# Side-chain replacements in a nanobody designed against a bacterial Lipo-like protein

The target is a bacterial Lipo-like protein, possibly one domain of a longer chain. Its site combines exposed strands, neighbouring loops and the C-terminal tail.

Target sequence: MIRTTIAIALAASVSACAASPESKPKPTSPAVAEVTGTLIWRERILLPPSKVTIQLLDVSLMDAPSKVIAEQVVEGVRSPPVAFKLAFDPKKIEPHARYTVSARVETDGQLRFITDTHNPVITNGVKNLEIVAVGVQR

Starting nanobody (VHH): EVQLVESGGGLVQAGGSLRLSCAASGSTSSSVLMRWYRQAPGKQRELVASIDNDGGTYYVDSVKGRFTISRDNAENTLYLQMNSLKPEDTAVYYCWDLREGPAWNPYWGQGTQVTVSS

Modelled complex:
């Protein structure tokens, strides 16, 4: 006994218009502004692969620890220059606060270079700058 | 919140000596690097000497052999012994201290005046 296949034609109700994708997704990125620049050091050496950490800091209060606003880490660095881009939320900027960019260079966890002065940004109108690190060892 | 207080500045004749001190207070973290800077009237602030936490020292050429940086970790104090002073050493001297922590930025003292008369 051979039974014929019954073809059931299923009407595809295309409910394609399921979701109006609405409401634009508000960007989840908090950053709408940035401080950019380059880090250099003047010593003529080639480092072992080193870690560079660049921080945007709030240094307004002498009685409180500095607050890290933004940070960028660059691995495997052997020589300058090192470009950086520190994104931040401008709504969190206090008009009377003091902001600075600092950087350090570490080889195998040992500090090799550090910015030794404040590099003021944001509330002084500076958003792009060159910063200079100095060596910590002879 | 580290506070740095310099002392030992003053007026001295050329050829004389002064010993600057910088007492650090208000922190439990260790100092990684301590320095003396100076700023003469109308000039940019310049590094004078550095000492790291291993006792390694650095001096700018203009003071090498005349100035000695040292630190007392037990008293949390930085020193600068200045001998054979010259009128060119006249400046405000600033203590500088870098501490370990999540934010690595230096602390500055308010400065102490050194005046060397000829």
């Amino acid at each position: 006994m051979i039974r014929t296949t019954i073809a059931i034609a299923l009407a595809a109700s295309v409910s394609a218009c399921a979701a109006s994708p609405e409401s634009k997704p508000k960007p989840t990125s908090p950053a709408v502004a940035e401080v950019t620049g380059t880090l250099i050091w003047r010593e003529r050496i080639l480092l072992p692969p080193s870690k560079v950490t660049i921080q945007l800091l709030d240094v307004s209060l002498m009685d409180a620890p500095s607050k890290v606003i933004a940070e960028q880490v660059v691995e495997g660095v052997r020589s300058p220059p090192v470009a950086f881009k520190l994104a931040f939320d401008p709504k969190k900027i206090e008009p009377h606060a003091r902001y600075t960019v600092s950087a350090r260079v570490e080889t195998d966890g040992q500090l090799r270079f550090i910015t030794d002065t404040h590099n003021p940004v944001i509330t002084n109108g500076v958003k792009n700058l060159e910063i200079v690190a100095v060596g910590v060892q002879r | 919140e580290v506070q740095l207080v310099e002392s030992g500045g003053g007026l001295v004749q050329a050829g004389g000596s002064l010993r600057l001190s910088c007492a650090a207070s208000g922190s439990t973290s260790s100092s990684v690097l301590m320095r003396w800077y100076r700023q003469a009237p109308g000039k940019q602030r310049e590094l004078v000497a550095s000492i790291d936490n291993d006792g390694g020292t650095y001096y700018v050429d203009s003071v090498k052999g005349r100035f000695t940086i040292s630190r007392d970790n037990a008293e949390n104090t930085l020193y600068l012994q200045m001998n054979s002073l010259k009128p060119e050493d006249t400046a405000v001297y600033y203590c500088w201290d870098l501490r370990e922590g999540p934010a690595w930025n230096p602390y500055w003292g308010q400065g102490t005046q050194v005046t060397v008369s000829s």

Residues are numbered sequentially along each chain. All structures and outcomes are computed, so every statement about binding is a prediction from a modelled interface, not a measurement.

Initially, binder R35, Y37 and W96 gather around target D116. CDR3 also lies against target Q55, L57, S66, R104, L111 and I114, while CDR1 and CDR2 reach the tail at G135, V136 and R138. Each round alters the current lead, the best design so far, and is compared with it.

## CDR2 and the target's tail

In round 1, with D52→F, the modelled interface improves. Binder D52 has no stable contact, whereas the phenylalanine rests against target V136, Q137 and R138. Nearby, binder D54 forms a salt bridge with R138, and binder Y58 trades its packing on R138 for a hydrogen bond to Q137. The ring probably supplies a nonpolar surface for the tail to lie on. F52 is carried forward.

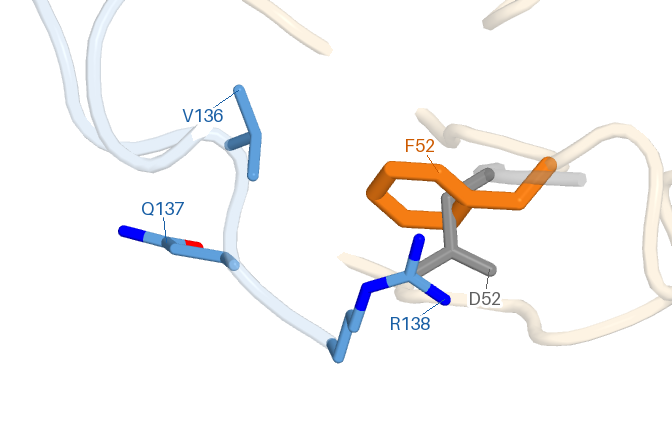
D52→F beside target V136, Q137 and R138, with the old side chain gray, the new one orange and target residues blue. In every panel, a dashed line is a polar contact in that particular model; the description keeps to bonds found in a majority of the models.

Round 2 tests Y58→R, which is predicted to be very harmful. The binder's tyrosine packs against and hydrogen-bonds to target Q137; with arginine, no reliable binding arrangement emerges. Losing the ring and adding positive charge near target R138 may both contribute. Y58 stays.

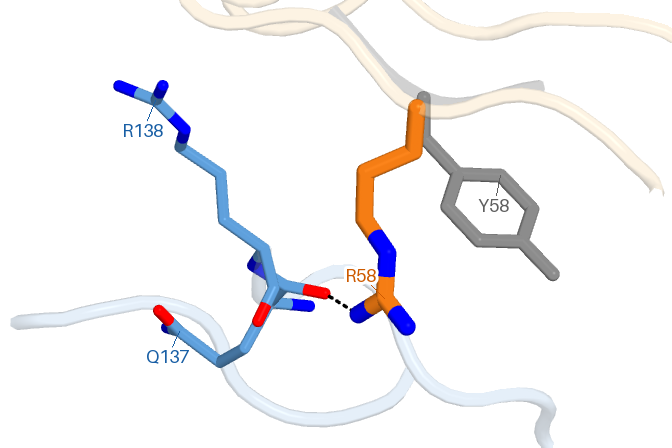
Y58→R with target Q137 and R138.

## CDR3, CDR1 and the region around target D116

N105→Y, in round 3, outperforms the current lead in silico. Binder N105 rests only on target L57, while the tyrosine extends across L57, V59, T100 and H118 and hydrogen-bonds to H118. Binder Y107 gains a hydrogen bond to target S66, although Y58 loses its bond to Q137. The wider coverage plausibly helps, and Y105 is adopted.

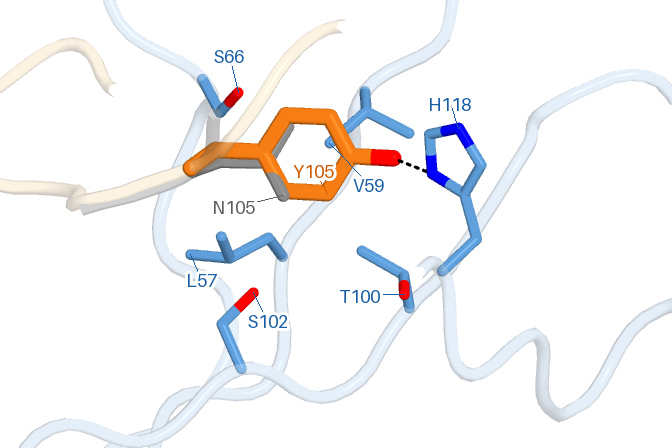
N105→Y with target L57, V59, T100 and H118.

With Y105→H + P106→R in round 4, the modelled interface deteriorates sharply. In the current lead, binder Y105 covers the patch from target L57 to H118, and binder P106 lies against target D116. The variant cannot be placed with confidence, despite the acidic partner seemingly available to arginine. Neither replacement can be blamed individually, and both are dropped.

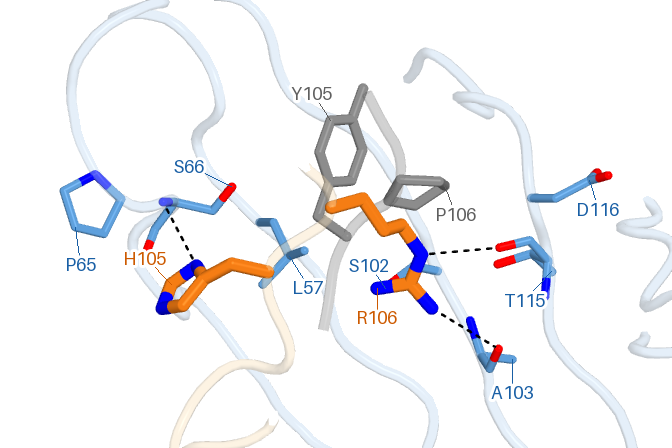
Y105→H + P106→R with target L57, S66, T115 and D116.

Round 5 brings R35→L, which underperforms badly in silico. Binder R35 only grazes target D116 and V134 to V136 in this model, so those contacts do not explain why the leucine variant lacks a dependable docking position. The arginine does form a salt bridge with D116 in the starting design, suggesting that its charge matters. It is retained.

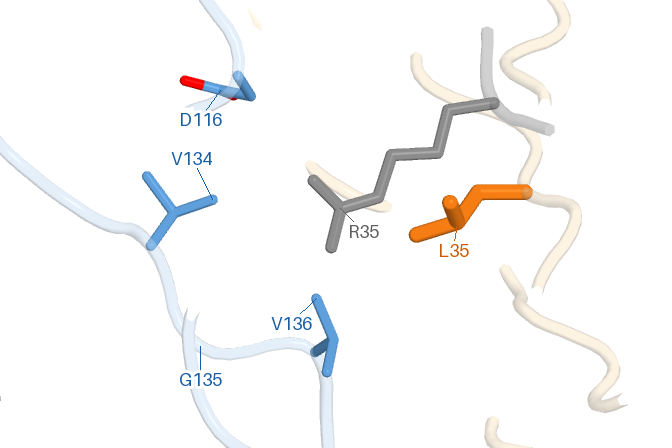
R35→L with target D116, V134, G135 and V136.

In round 6, P106→F is predicted to be helpful. The binder's proline touches target D116 alone; phenylalanine keeps that contact and reaches T117, though binder Y107 gives up its hydrogen bond to target S66. A larger nonpolar face probably covers this target loop more fully. F106 joins the current lead.

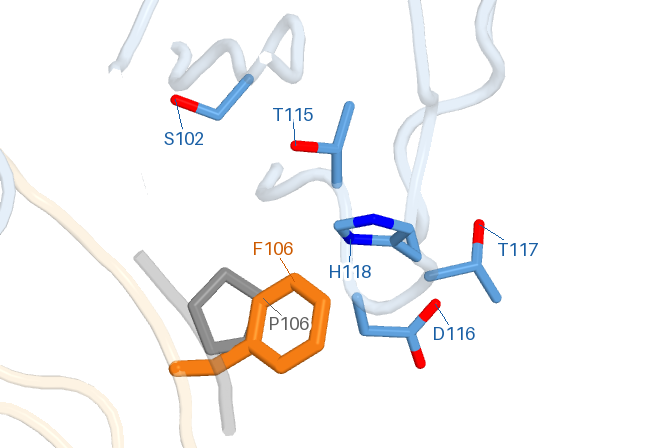
P106→F beside the target loop from T115 to H118.

## The tail and the neighbouring strands

The round 7 replacement, D54→Y, underperforms in silico. Binder D54 pairs with the positive charge of target R138, but tyrosine finds no lasting partner. Binder F52 also loses its packing on R138, as does binder A103 on target L57. The acid may hold the flexible arginine in place for the neighbouring ring, and D54 is kept.

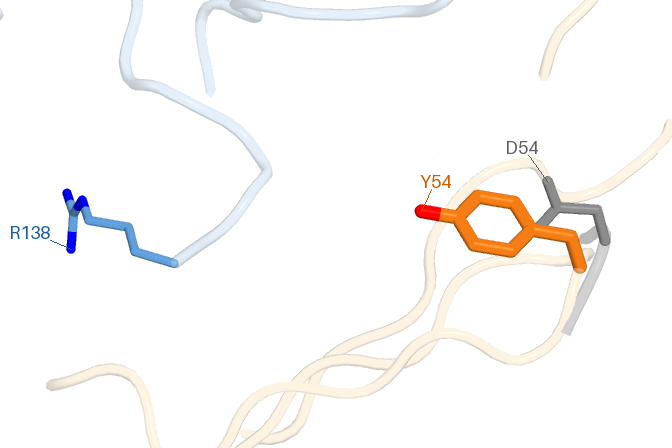
D54→Y with target R138.

F52→W, in round 8, leaves the modelled interface about as good as before. Tryptophan preserves the packing on target V136 and R138, reaches L111 and hydrogen-bonds to the Q137 backbone. Binder F106 and W108 pick up contacts with target T115 and the D116 backbone, respectively, but the salt bridge from binder R35 to D116 disappears. Gains and losses may cancel, and F52 remains.

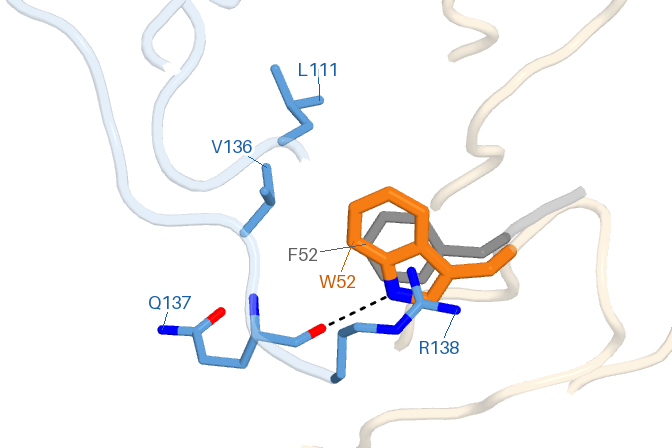
F52→W with target L111, V136, Q137 and R138.

Round 9 introduces L98→F, which is predicted to be harmless but no real advance. Binder L98 sits against target I114, and phenylalanine touches L111 as well. Binder W96 additionally meets I114, and binder Y105 meets target S102. Either hydrophobic side chain seems adequate on this nonpolar patch, so the current lead keeps leucine.

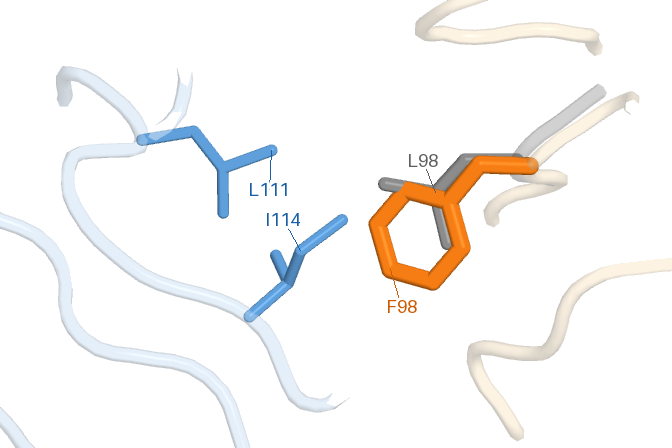
L98→F with target L111 and I114.

After W104→I in round 10, the modelled interface deteriorates greatly. Binder W104 lies against target R104 and hydrogen-bonds through its backbone to Q55. Isoleucine keeps both interactions and adds contacts with target T53 and S102, although binder E1 loses a backbone bond to target M62. The contacts alone do not account for the drop. One possibility is that a branched aliphatic group cannot match a broad aromatic face against arginine. W104 stays.

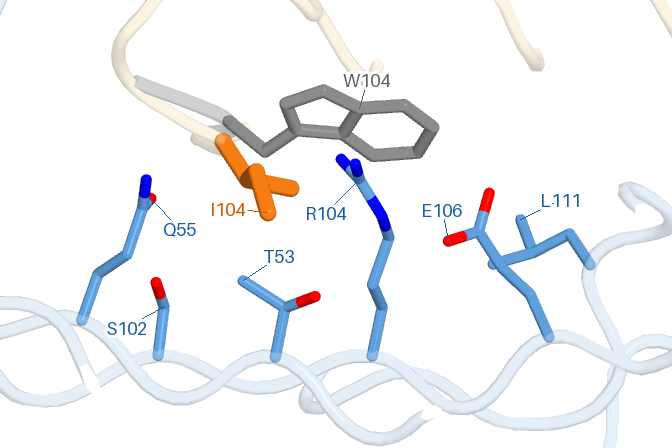
W104→I with target T53, Q55, S102 and R104.

For round 11, F52→Y + G56→K is predicted to be strongly harmful. Like phenylalanine, the tyrosine packs on target V136 and R138, and it adds hydrogen bonds to the V136 and Q137 backbone. Binder G56 just brushes R138, lysine makes no consistent contact, and the salt bridge from binder D54 to R138 is lost. The new positive charge may disturb that pairing, but the two replacements are not tested separately. Neither is kept.

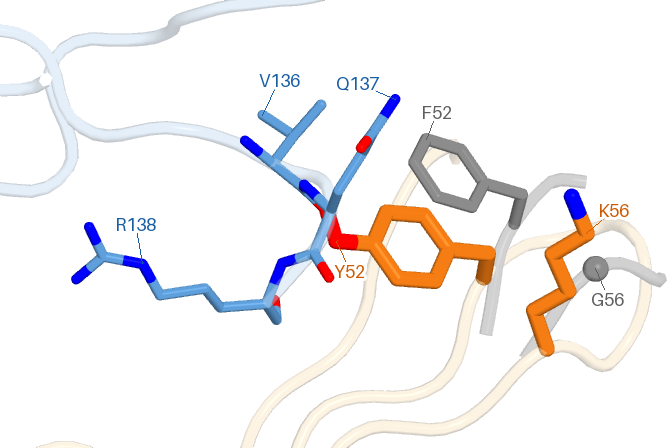
F52→Y + G56→K with target V136, Q137 and R138.

D54→W, in round 12, underperforms by a wide margin in silico. The acid that pairs with target R138 is gone, and the binder's placement becomes uncertain. Together with the tyrosine result, this suggests that aromatic bulk cannot stand in for negative charge here. D54 remains.

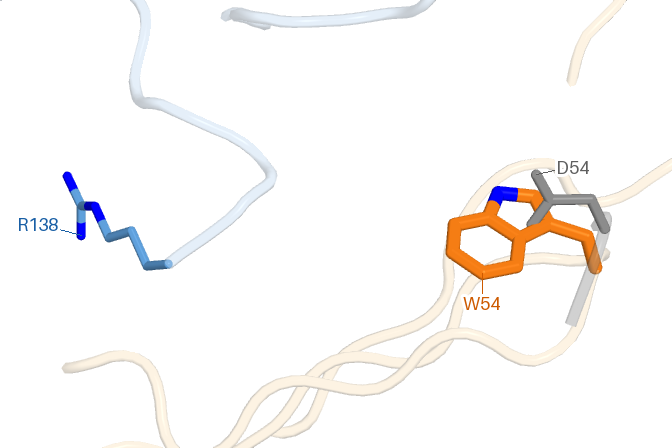
D54→W with target R138.

## The CDR3 face and adjacent CDR1

In round 13, F106→Y is predicted to be harmful. Both rings pack on target D116 and T117. Tyrosine adds hydrogen bonds to the T117 and H118 backbone, and binder Y58 regains its bond to target Q137, so the contacts offer no clear explanation. Burying a hydroxyl may cost more in lost hydration than its bonds repay. F106 is retained.

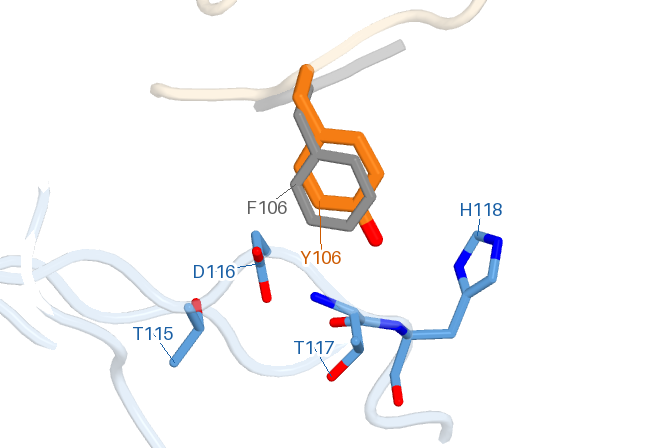
F106→Y with target D116, T117 and H118.

Round 14 tries W104→E, and the modelled interface deteriorates severely. Where the binder's tryptophan rests on target R104, glutamate might have formed a salt bridge, yet no convincing complex results. As with isoleucine, loss of the large ring is a plausible cause, and W104 is kept.

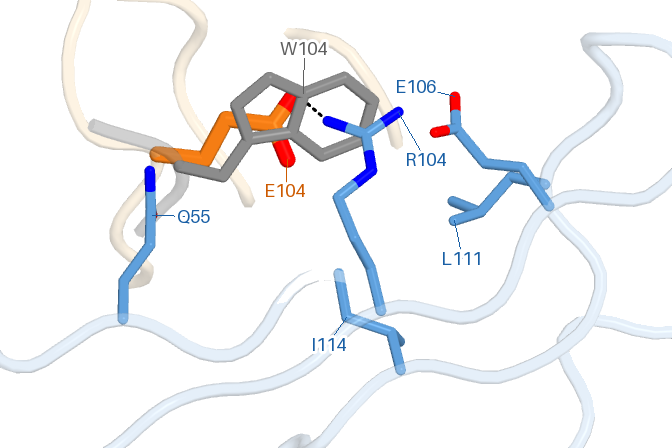
W104→E with target Q55, R104, L111 and I114.

A103→N, in round 15, heavily underperforms the current lead in silico. Binder A103 nestles against target L57 and S66, while the asparagine variant has no well-defined position on the target. A larger, polar group may fit poorly beside the leucine. Alanine stays.

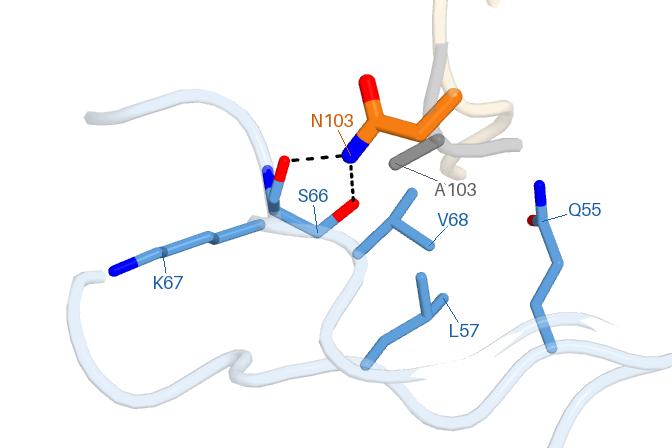
A103→N with target Q55, L57, S66 and V68.

With V32→Y + Y105→D in round 16, the modelled interface improves. Binder position 32 stays peripheral: valine skims target L111, and tyrosine skims L111 and R138. At binder position 105, packing on target L57, V59 and T100 and a bond to H118 give way to hydrogen bonds with the side chain and backbone of S66, a good partner for a carboxylate.

Elsewhere, binder F52 regains target Q137 and binder W108 bonds to the target D116 backbone. Binder R35 loses its salt bridge, and binder E1 and A103 lose contact with target P65 and S66, respectively. Credit cannot be divided between the replacements, and both are carried forward.

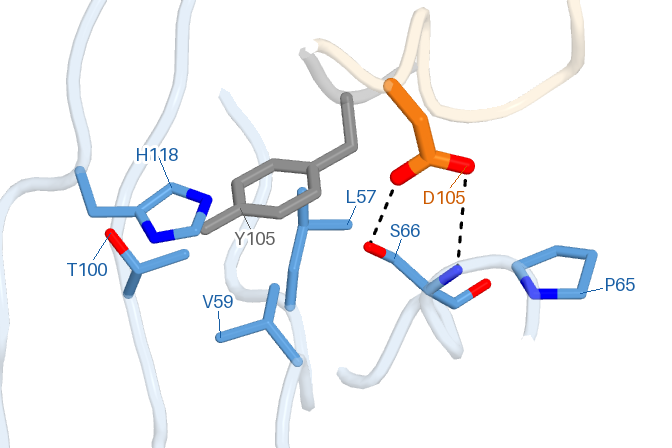
Y105→D with target L57, V59, S66, T100 and H118.

Round 17 combines W96→L + F106→N, which is predicted to be highly harmful. Binder W96 packs on target D116 and hydrogen-bonds to its backbone, whereas leucine scarcely reaches it. Binder F106 spans target D116 to H118; asparagine packs only on D116 and bonds to the T115 backbone. Removing both rings probably leaves the loop poorly covered, although their separate effects are unknown. The pair is discarded.

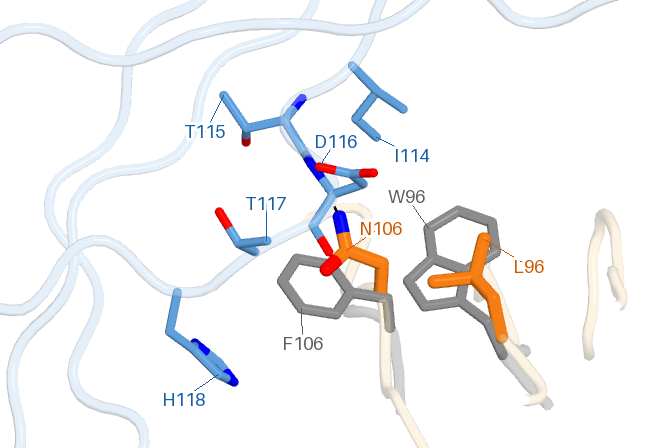
W96→L + F106→N beside target I114 to H118.

## What the target wants from a binder

The best design is that of round 16, carrying V32→Y + D52→F + N105→D + P106→F relative to the start. It far outperforms the starting design in silico, and its interface is predicted with confidence.

Best design: EVQLVESGGGLVQAGGSLRLSCAASGSTSSSYLMRWYRQAPGKQRELVASIFNDGGTYYVDSVKGRFTISRDNAENTLYLQMNSLKPEDTAVYYCWDLREGPAWDFYWGQGTQVTVSS

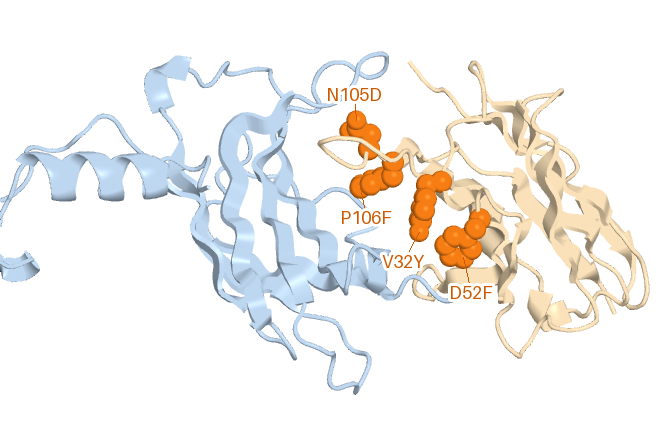
The whole final complex, with the target pale blue, the binder pale orange and side chains that differ from the start as orange spheres.

At the target's tail, the predictions favor phenylalanine or tryptophan at binder position 52, an acid at 54 facing target R138, and tyrosine at 58. Around target D116 to H118, they favor phenylalanine at binder position 106, alongside the retained R35, Y37 and W96. In the best design, binder R35 hydrogen-bonds to target G135 and Q137.

On the strands, the predictions favor tryptophan at binder position 104 against target R104, L111 and I114, a small alanine at 103 against target L57, and leucine or phenylalanine at 98. Binder position 105 accommodates either tyrosine reaching target H118 or, in combination with binder Y32, aspartate bonding to target S66.

The models argue against removing binder R35 or W104, putting rings at 54, placing asparagine at 103 or tyrosine at 106 and, more tentatively, adding positive charge near target R138. Extra contacts or hydrogen bonds alone do not reliably improve predicted binding.